Interviewer: The target is adenine phosphoribosyltransferase from a Thermoplasmata archaeon: MNTMVRSLLRESLENVPIVDKGGYQYFVHPLTDGANAIEPLLLEEVTLELMKESTFDCDKIVTVEAMGIPLATLLSHKTRKPFVIIRKRQYYLPGEVEITASTGYSKNNLYINGLEKGDRVIIVDDVLSTGGTLIQTIKTLKEVCQVDVREVHLIFNKHEHPEEIEAAIGMPINVMLNVKVVDGKVVEFTP

The starting design is a 64-residue minibinder: MSERYRRLLRRIAKNYFEAAKAYAKRGRKELVEDLFEYASNLPGIDKDSPEYKEFAKWYEEYLR

Folding the sequences together gives this model.
């Protein structure tokens, strides 16, 4: 049987606000947006599902601010692994690494501190959308930080063709639910 | 406490048990112990439920 039947994660999607901006519809969810309260049992459920998928055989968990932080925090506590937050703020620390935006879209690049060459890392984050940030993050982690990226775990996938993102990063992406907005409703899909 | 909430806690306890089994296979005894402690301390957990009892019985055997 599907262990996600009647899950808190699926239930959390049933009445999420849908925002329409210029004909583009997106949902607002506690785990991706933090605009509504994040319920403790929802966090328990999703982090335990990740712990069923991975024993977190790593030196450090890596996430990106902001909405990866609640997930990484609880997983760090439960697995006794430290975690690193990739930040939008530059601190100019020795060894700081910049993740260059693939499009050059904004001055809000991402910055990595707290990793050492050879660290075995597992990435945990909330959602895959276009995948551009994930691609540049993985590339920078592997090529500049020279860390061993072992696994990538996301709660939601919104990308129509996540296999293209997997190809670009050279590794699988583990997702819990594939979701999109169709006619003002969140629906699950098979990519 | 609603019946829905009770069912959710039982599912969470089952998920703790599944994670504990995975970590036991990897020799991570300290995390197995933590997972049982977290499950046993869930506010409102029904320790007479089959899900909890199955985990507790397994955990007793695991500690031997």
């Amino acid at each position: 049987m599907n262990t996600m039947v009647r899950s808190l994660l699926r239930e959390s999607l049933e009445n999420v606000p849908i925002v329409d901006k210029g004909g583009y519809q997106y949902f607002v969810h506690p785990l991706t947006d933090g605009a509504n309260a994040i319920e403790p049992l929802l966090l328990e459920e999703v982090t335990l599902e990740l712990m069923k998928e991975s024993t977190f055989d790593c030196d450090k968990i890596v996430t990106v601010e902001a909405m990866g932080i609640p997930l990484a925090t609880l997983l760090s506590h439960k697995t006794r692994k430290p975690f690193v937050i990739i930040r939008k703020r530059q601190y100019y620390l020795p060894g700081e690494v910049e993740i260059t935006a693939s499009t050059g879209y904004s001055k809000n690049n991402l910055y990595i501190n707290g990793l050492e060459k050879g660290d075995r890392v597992i990435i945990v984050d909330d959602v895959l959308s276009t995948g551009g940030t994930l691609i540049q993050t993985i590339k920078t982690l592997k090529e500049v930080c020279q860390v061993d990226v072992r696994e990538v775990h996301l709660i939601f996938n919104k990308h129509e063709h996540p296999e293209e993102i997997e190809a670009a990063i050279g590794m699988p992406i583990n997702v819990m639910l594939n979701v999109k907005v169709v006619d003002g409703k969140v629906v699950e899909f098979t990519p | 406490m609603s019946e829905r909430y009770r069912r959710l806690l039982r599912r969470i306890a089952k998920n703790y048990f599944e994670a504990a089994k995975a970590y036991a296979k990897r020799g991570r005894k300290e995390l197995v112990e933590d997972l049982f402690e977290y499950a046993s301390n869930l506010p409102g957990i029904d320790k007479d439920s089959p899900e909890y009892k199955e985990f507790a019985k397994w955990y007793e055997e695991y500690l031997r």

How does it sit?

Designer: It has no position on the target that can be trusted. All structures and binding effects here are computed from models, not measured.

Interviewer: What about leucine in place of the binder's Asn15?

Designer: Asn15, in the first helix, has no reliable contacts to describe. The mutant is a far better predicted binder and becomes the incumbent. Leu15 rests against the target's Glu45, Leu48, Glu49 and Lys52. A nonpolar side chain probably suits this helical patch, where Leu48 and the carbon stems of charged residues offer a greasy surface.

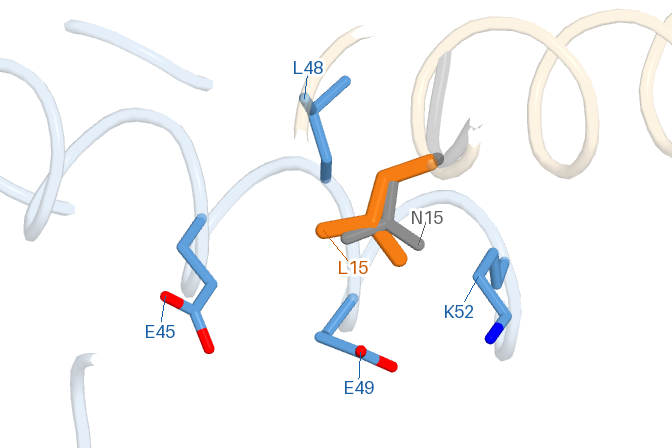
Leucine (orange) in place of Asn15 (gray), with the target's Glu45, Leu48, Glu49 and Lys52 (blue). Throughout, dashed lines are the polar contacts of just the one model drawn; some don't hold up in repeat predictions, and the text doesn't count them.

Interviewer: And glutamate in place of Asp34?

Designer: Asp34, in the second helix, forms a salt bridge with the target's Arg80. The mutation is predicted to impair binding, so Asp34 stays. The bridge survives, but contacts shift elsewhere, with the binder's Leu31 leaving Arg80. The longer side chain may nudge the helix.

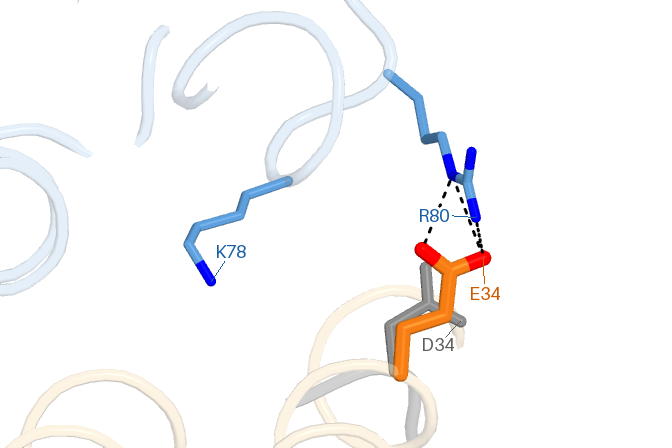
Glutamate in place of Asp34, with the target's Lys78 and Arg80.

Interviewer: Lysines in place of both Arg11 and Glu18?

Designer: In the first helix, Arg11 hydrogen-bonds to the backbone of the target's Arg6, and Glu18 lies against its Lys52. This mutant is expected to be a weaker binder and is dropped. Its placement becomes uncertain. Lys18 might repel Lys52, but either mutation could be responsible.

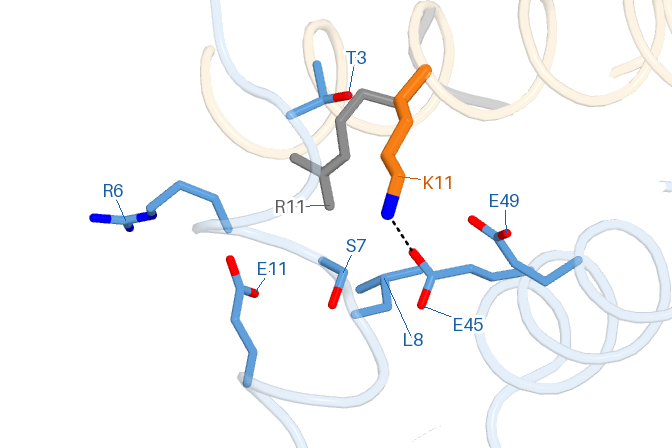
Lysine in place of Arg11, with target residues including Arg6, Ser7 and Glu11.

Interviewer: Glutamates in place of Tyr16 and Ala19?

Designer: Tyr16 hydrogen-bonds to the target's Glu44 and Lys78 and packs against Glu44 and Leu48. Ala19 grazes its Met51 and Lys52. The pair is predicted to bind far worse and is discarded. No dependable pose remains. Losing the ring and putting charges near Glu44 and Met51 could both be costly.

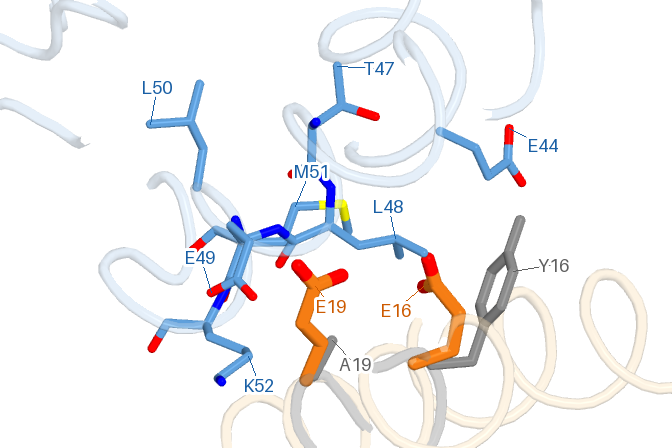
Glutamates in place of Tyr16 and Ala19, laid onto the earlier pose, with target residues including Glu44, Leu48, Met51 and Lys52.

Interviewer: Serine in place of Glu18?

Designer: That removes the acid beside the target's Lys52. It is predicted to be neutral, and the incumbent stands. Serine still touches Lys52, suggesting that a negative charge is optional here.

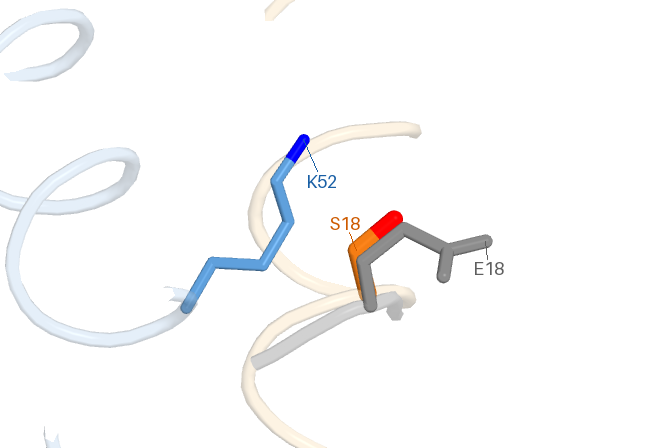
Serine in place of Glu18, with the target's Lys52.

Interviewer: Phenylalanine in place of Leu9, with serine in place of Ala22?

Designer: Both are in the first helix, Leu9 against the target's Leu41 and Ala22 just brushing its Lys52 and Thr55. The mutant is a poorer predicted binder, so neither is kept. It has no settled placement, and the two effects cannot be separated.

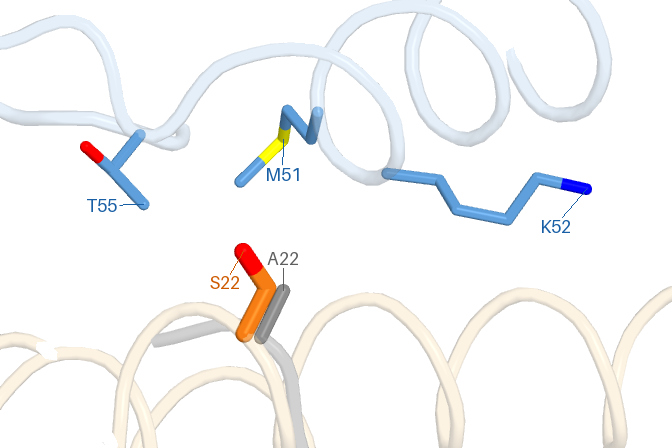
Serine in place of Ala22, with the target's Met51, Lys52 and Thr55.

Interviewer: And tyrosine alone in place of Leu9?

Designer: This also alters the contact with the target's Leu41. It is predicted to be deleterious, and leucine stays. Tyrosine still reaches Leu41, so perhaps an aromatic ring fits less comfortably, which would agree with the phenylalanine mutant.

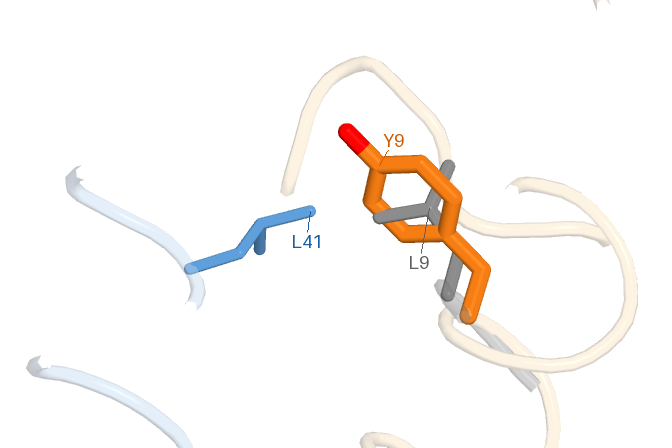
Tyrosine in place of Leu9, with the target's Leu41.

Interviewer: Glutamine in place of Leu31?

Designer: Leu31, in the second helix, leans on the target's Thr79 and Arg80. The mutation is predicted to improve binding and is carried forward. Glutamine only skims Thr79, but the binder's Tyr38 gains hydrogen bonds to the target's Arg80 and His77 backbone, while the binder's Arg26 loses a salt bridge to Asp57. A polar residue may let the helix settle better along this polar edge.

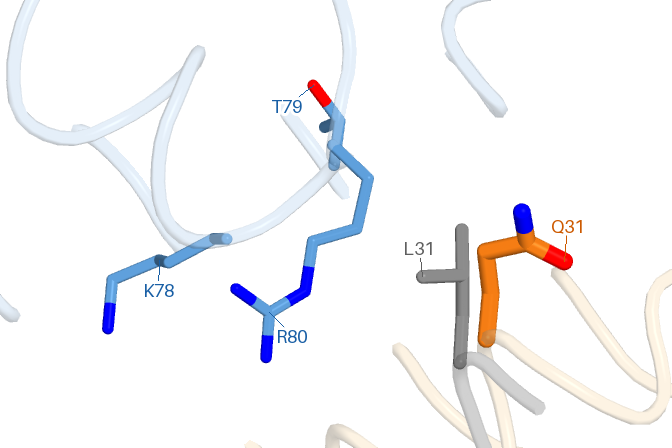
Glutamine in place of Leu31, with the target's Lys78, Thr79 and Arg80.

Interviewer: Alanine in place of Tyr23, plus phenylalanine in place of Tyr38?

Designer: Tyr38 makes those hydrogen bonds and touches the target's Lys78. Tyr23, in the first helix, covers the target's Met51, Ser54 and Thr55, bonding to the backbone of the last two. The mutant is expected to be a stronger binder and takes over as incumbent. Ala23 hardly reaches Thr55, and Phe38 lies against His77 and Lys78. The binder's Gln31 now packs against Met51 and Thr55 and bonds to the Thr55 backbone. It plausibly fills the space Tyr23 vacates, though neither mutation can be credited alone.

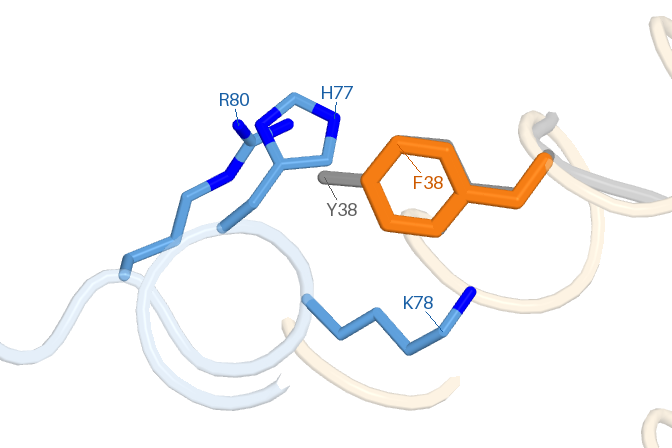
Phenylalanine in place of Tyr38, with the target's His77, Lys78 and Arg80.

Interviewer: Proline in place of Leu15?

Designer: Leu15 currently sits on the target's Glu45 and Leu48. Proline is predicted to impair binding severely and is rejected. The pose is no longer credible, probably because proline both disrupts the helix and removes leucine's packing.

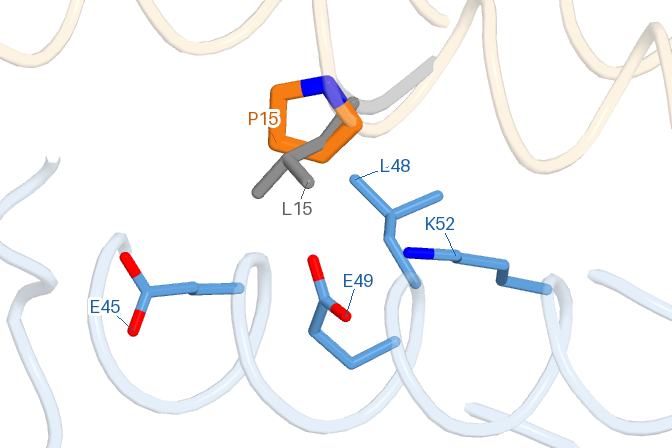
Proline in place of Leu15, with the target's Glu45, Leu48, Glu49 and Lys52.

Interviewer: Phenylalanine in place of Tyr5?

Designer: Tyr5, early in the first helix, touches the target's Leu41. The mutant is predicted to bind worse, so tyrosine remains. Phenylalanine makes the same contact, leaving the difference unexplained.

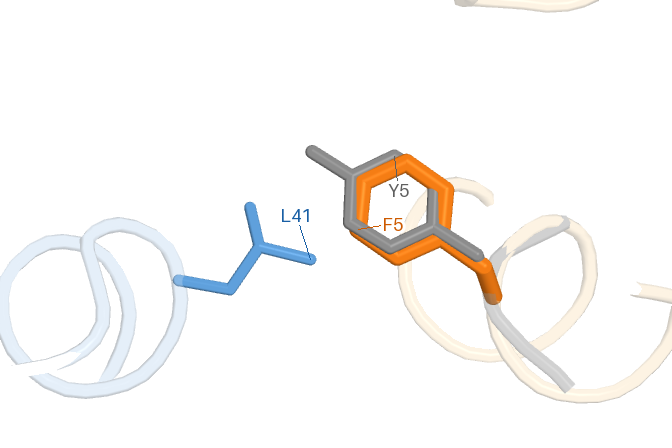
Phenylalanine in place of Tyr5, with the target's Leu41.

Interviewer: Glutamine in place of Tyr16?

Designer: Tyr16 still links the target's Glu44 and Lys78 while covering Leu48. This is a far poorer predicted binder, and the incumbent holds. No convincing pose emerges. Glutamine can hydrogen-bond, but presumably lacks tyrosine's reach and flat packing surface.

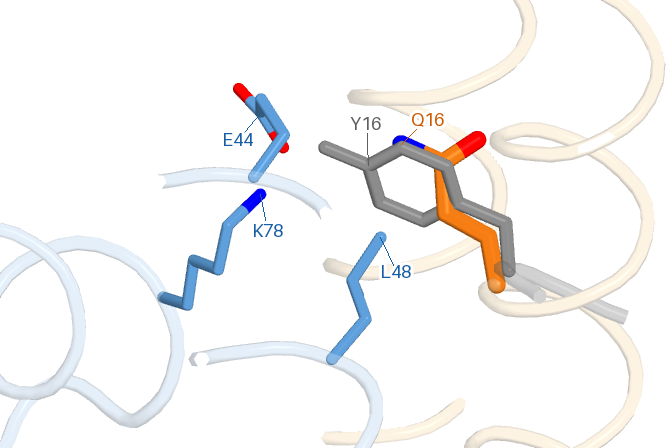
Glutamine in place of Tyr16, with the target's Glu44, Leu48 and Lys78.

Interviewer: Tyrosine in place of Leu42?

Designer: Leu42, in a loop, makes only glancing contact with the target's Glu44. The mutation is predicted to be beneficial and is adopted. Tyrosine packs against both Leu41 and Glu44, and the binder's Leu15 regains contact with Glu49. The larger ring seems to span a gap that leucine leaves.

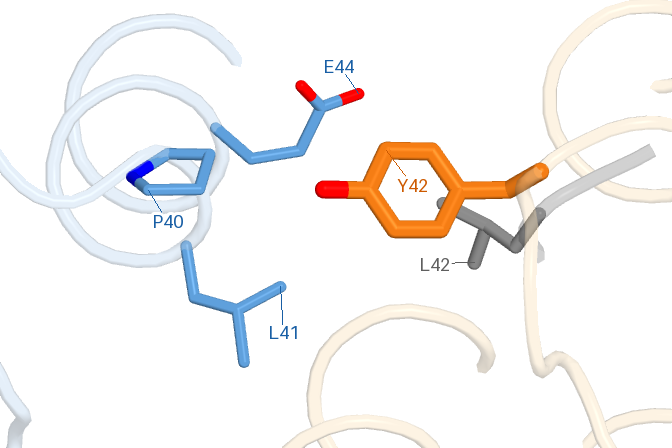
Tyrosine in place of Leu42, with the target's Pro40, Leu41 and Glu44.

Interviewer: Lysine in place of Arg28, and phenylalanine in place of the binder's Tyr52?

Designer: Arg28, in a loop, packs against and hydrogen-bonds to the target's Thr55, but lies near its similarly charged Lys81. Tyr52, in the third helix, has no lasting target contact. The mutant is predicted to bind better, and both mutations stay. Lys28 touches Thr55 and forms a salt bridge with Asp57, while Phe52 makes no steady contact either. Better charge pairing is a likely reason, although Phe52 could help indirectly.

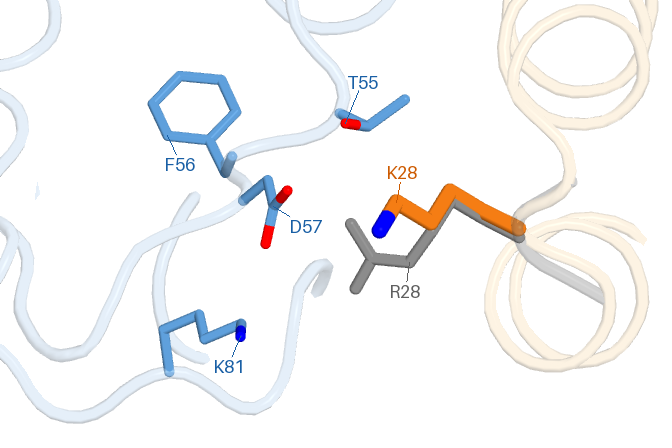
Lysine in place of Arg28, with the target's Thr55, Phe56, Asp57 and Lys81.

Interviewer: Phenylalanine in place of Tyr16, with glutamate in place of Arg26?

Designer: Tyr16 bonds to the target's Glu44 and Lys78. Arg26, in the first helix, bonds to its Lys52 backbone and touches Thr55. The mutant is expected to be a much weaker binder and is set aside. Phe16 keeps only Leu48, and Glu26 only Thr55. The binder's Tyr42 gains a hydrogen bond to Glu44, apparently too little to compensate. The lost bonds at either position could matter.

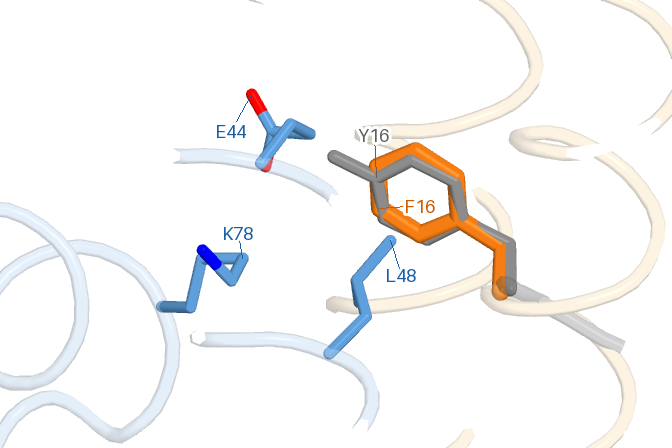
Phenylalanine in place of Tyr16, with the target's Glu44, Leu48 and Lys78.

Interviewer: Which design comes out best?

Designer: The incumbent with Leu15, Ala23, Lys28, Gln31, Phe38, Tyr42 and Phe52. It has a confidently modelled interface and is a far better predicted binder than the start. Its sequence is: MSERYRRLLRRIAKLYFEAAKAAAKRGKKEQVEDLFEFASNYPGIDKDSPEFKEFAKWYEEYLR

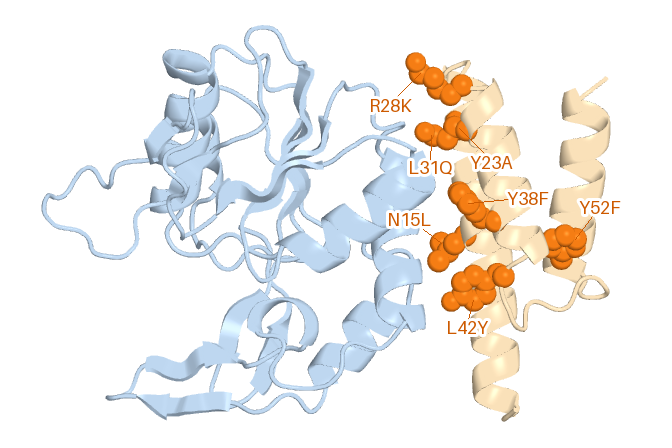
The final complex, target pale blue and binder pale orange, with side chains that differ from the start as orange spheres.

Interviewer: So what does this target want?

Designer: The predictions favor a helix laid along the target's Leu41 to Lys52 stretch, anchored by the binder's nonpolar Leu15 and by Tyr16, which offers both a ring and a hydroxyl. Around the target's Leu41, they favor the binder's Tyr5, Leu9 and Tyr42. Near its Thr55 and Asp57, they favor polar Gln31 and positive Lys28, with Arg26 retained and small Ala23 adopted alongside Phe38. The short acid Asp34 suits the target's Arg80, while binder position 18 tolerates serine. They disfavor proline at 15, aromatic rings at 9, a longer acid at 34, and every tested mutant that replaces Tyr16.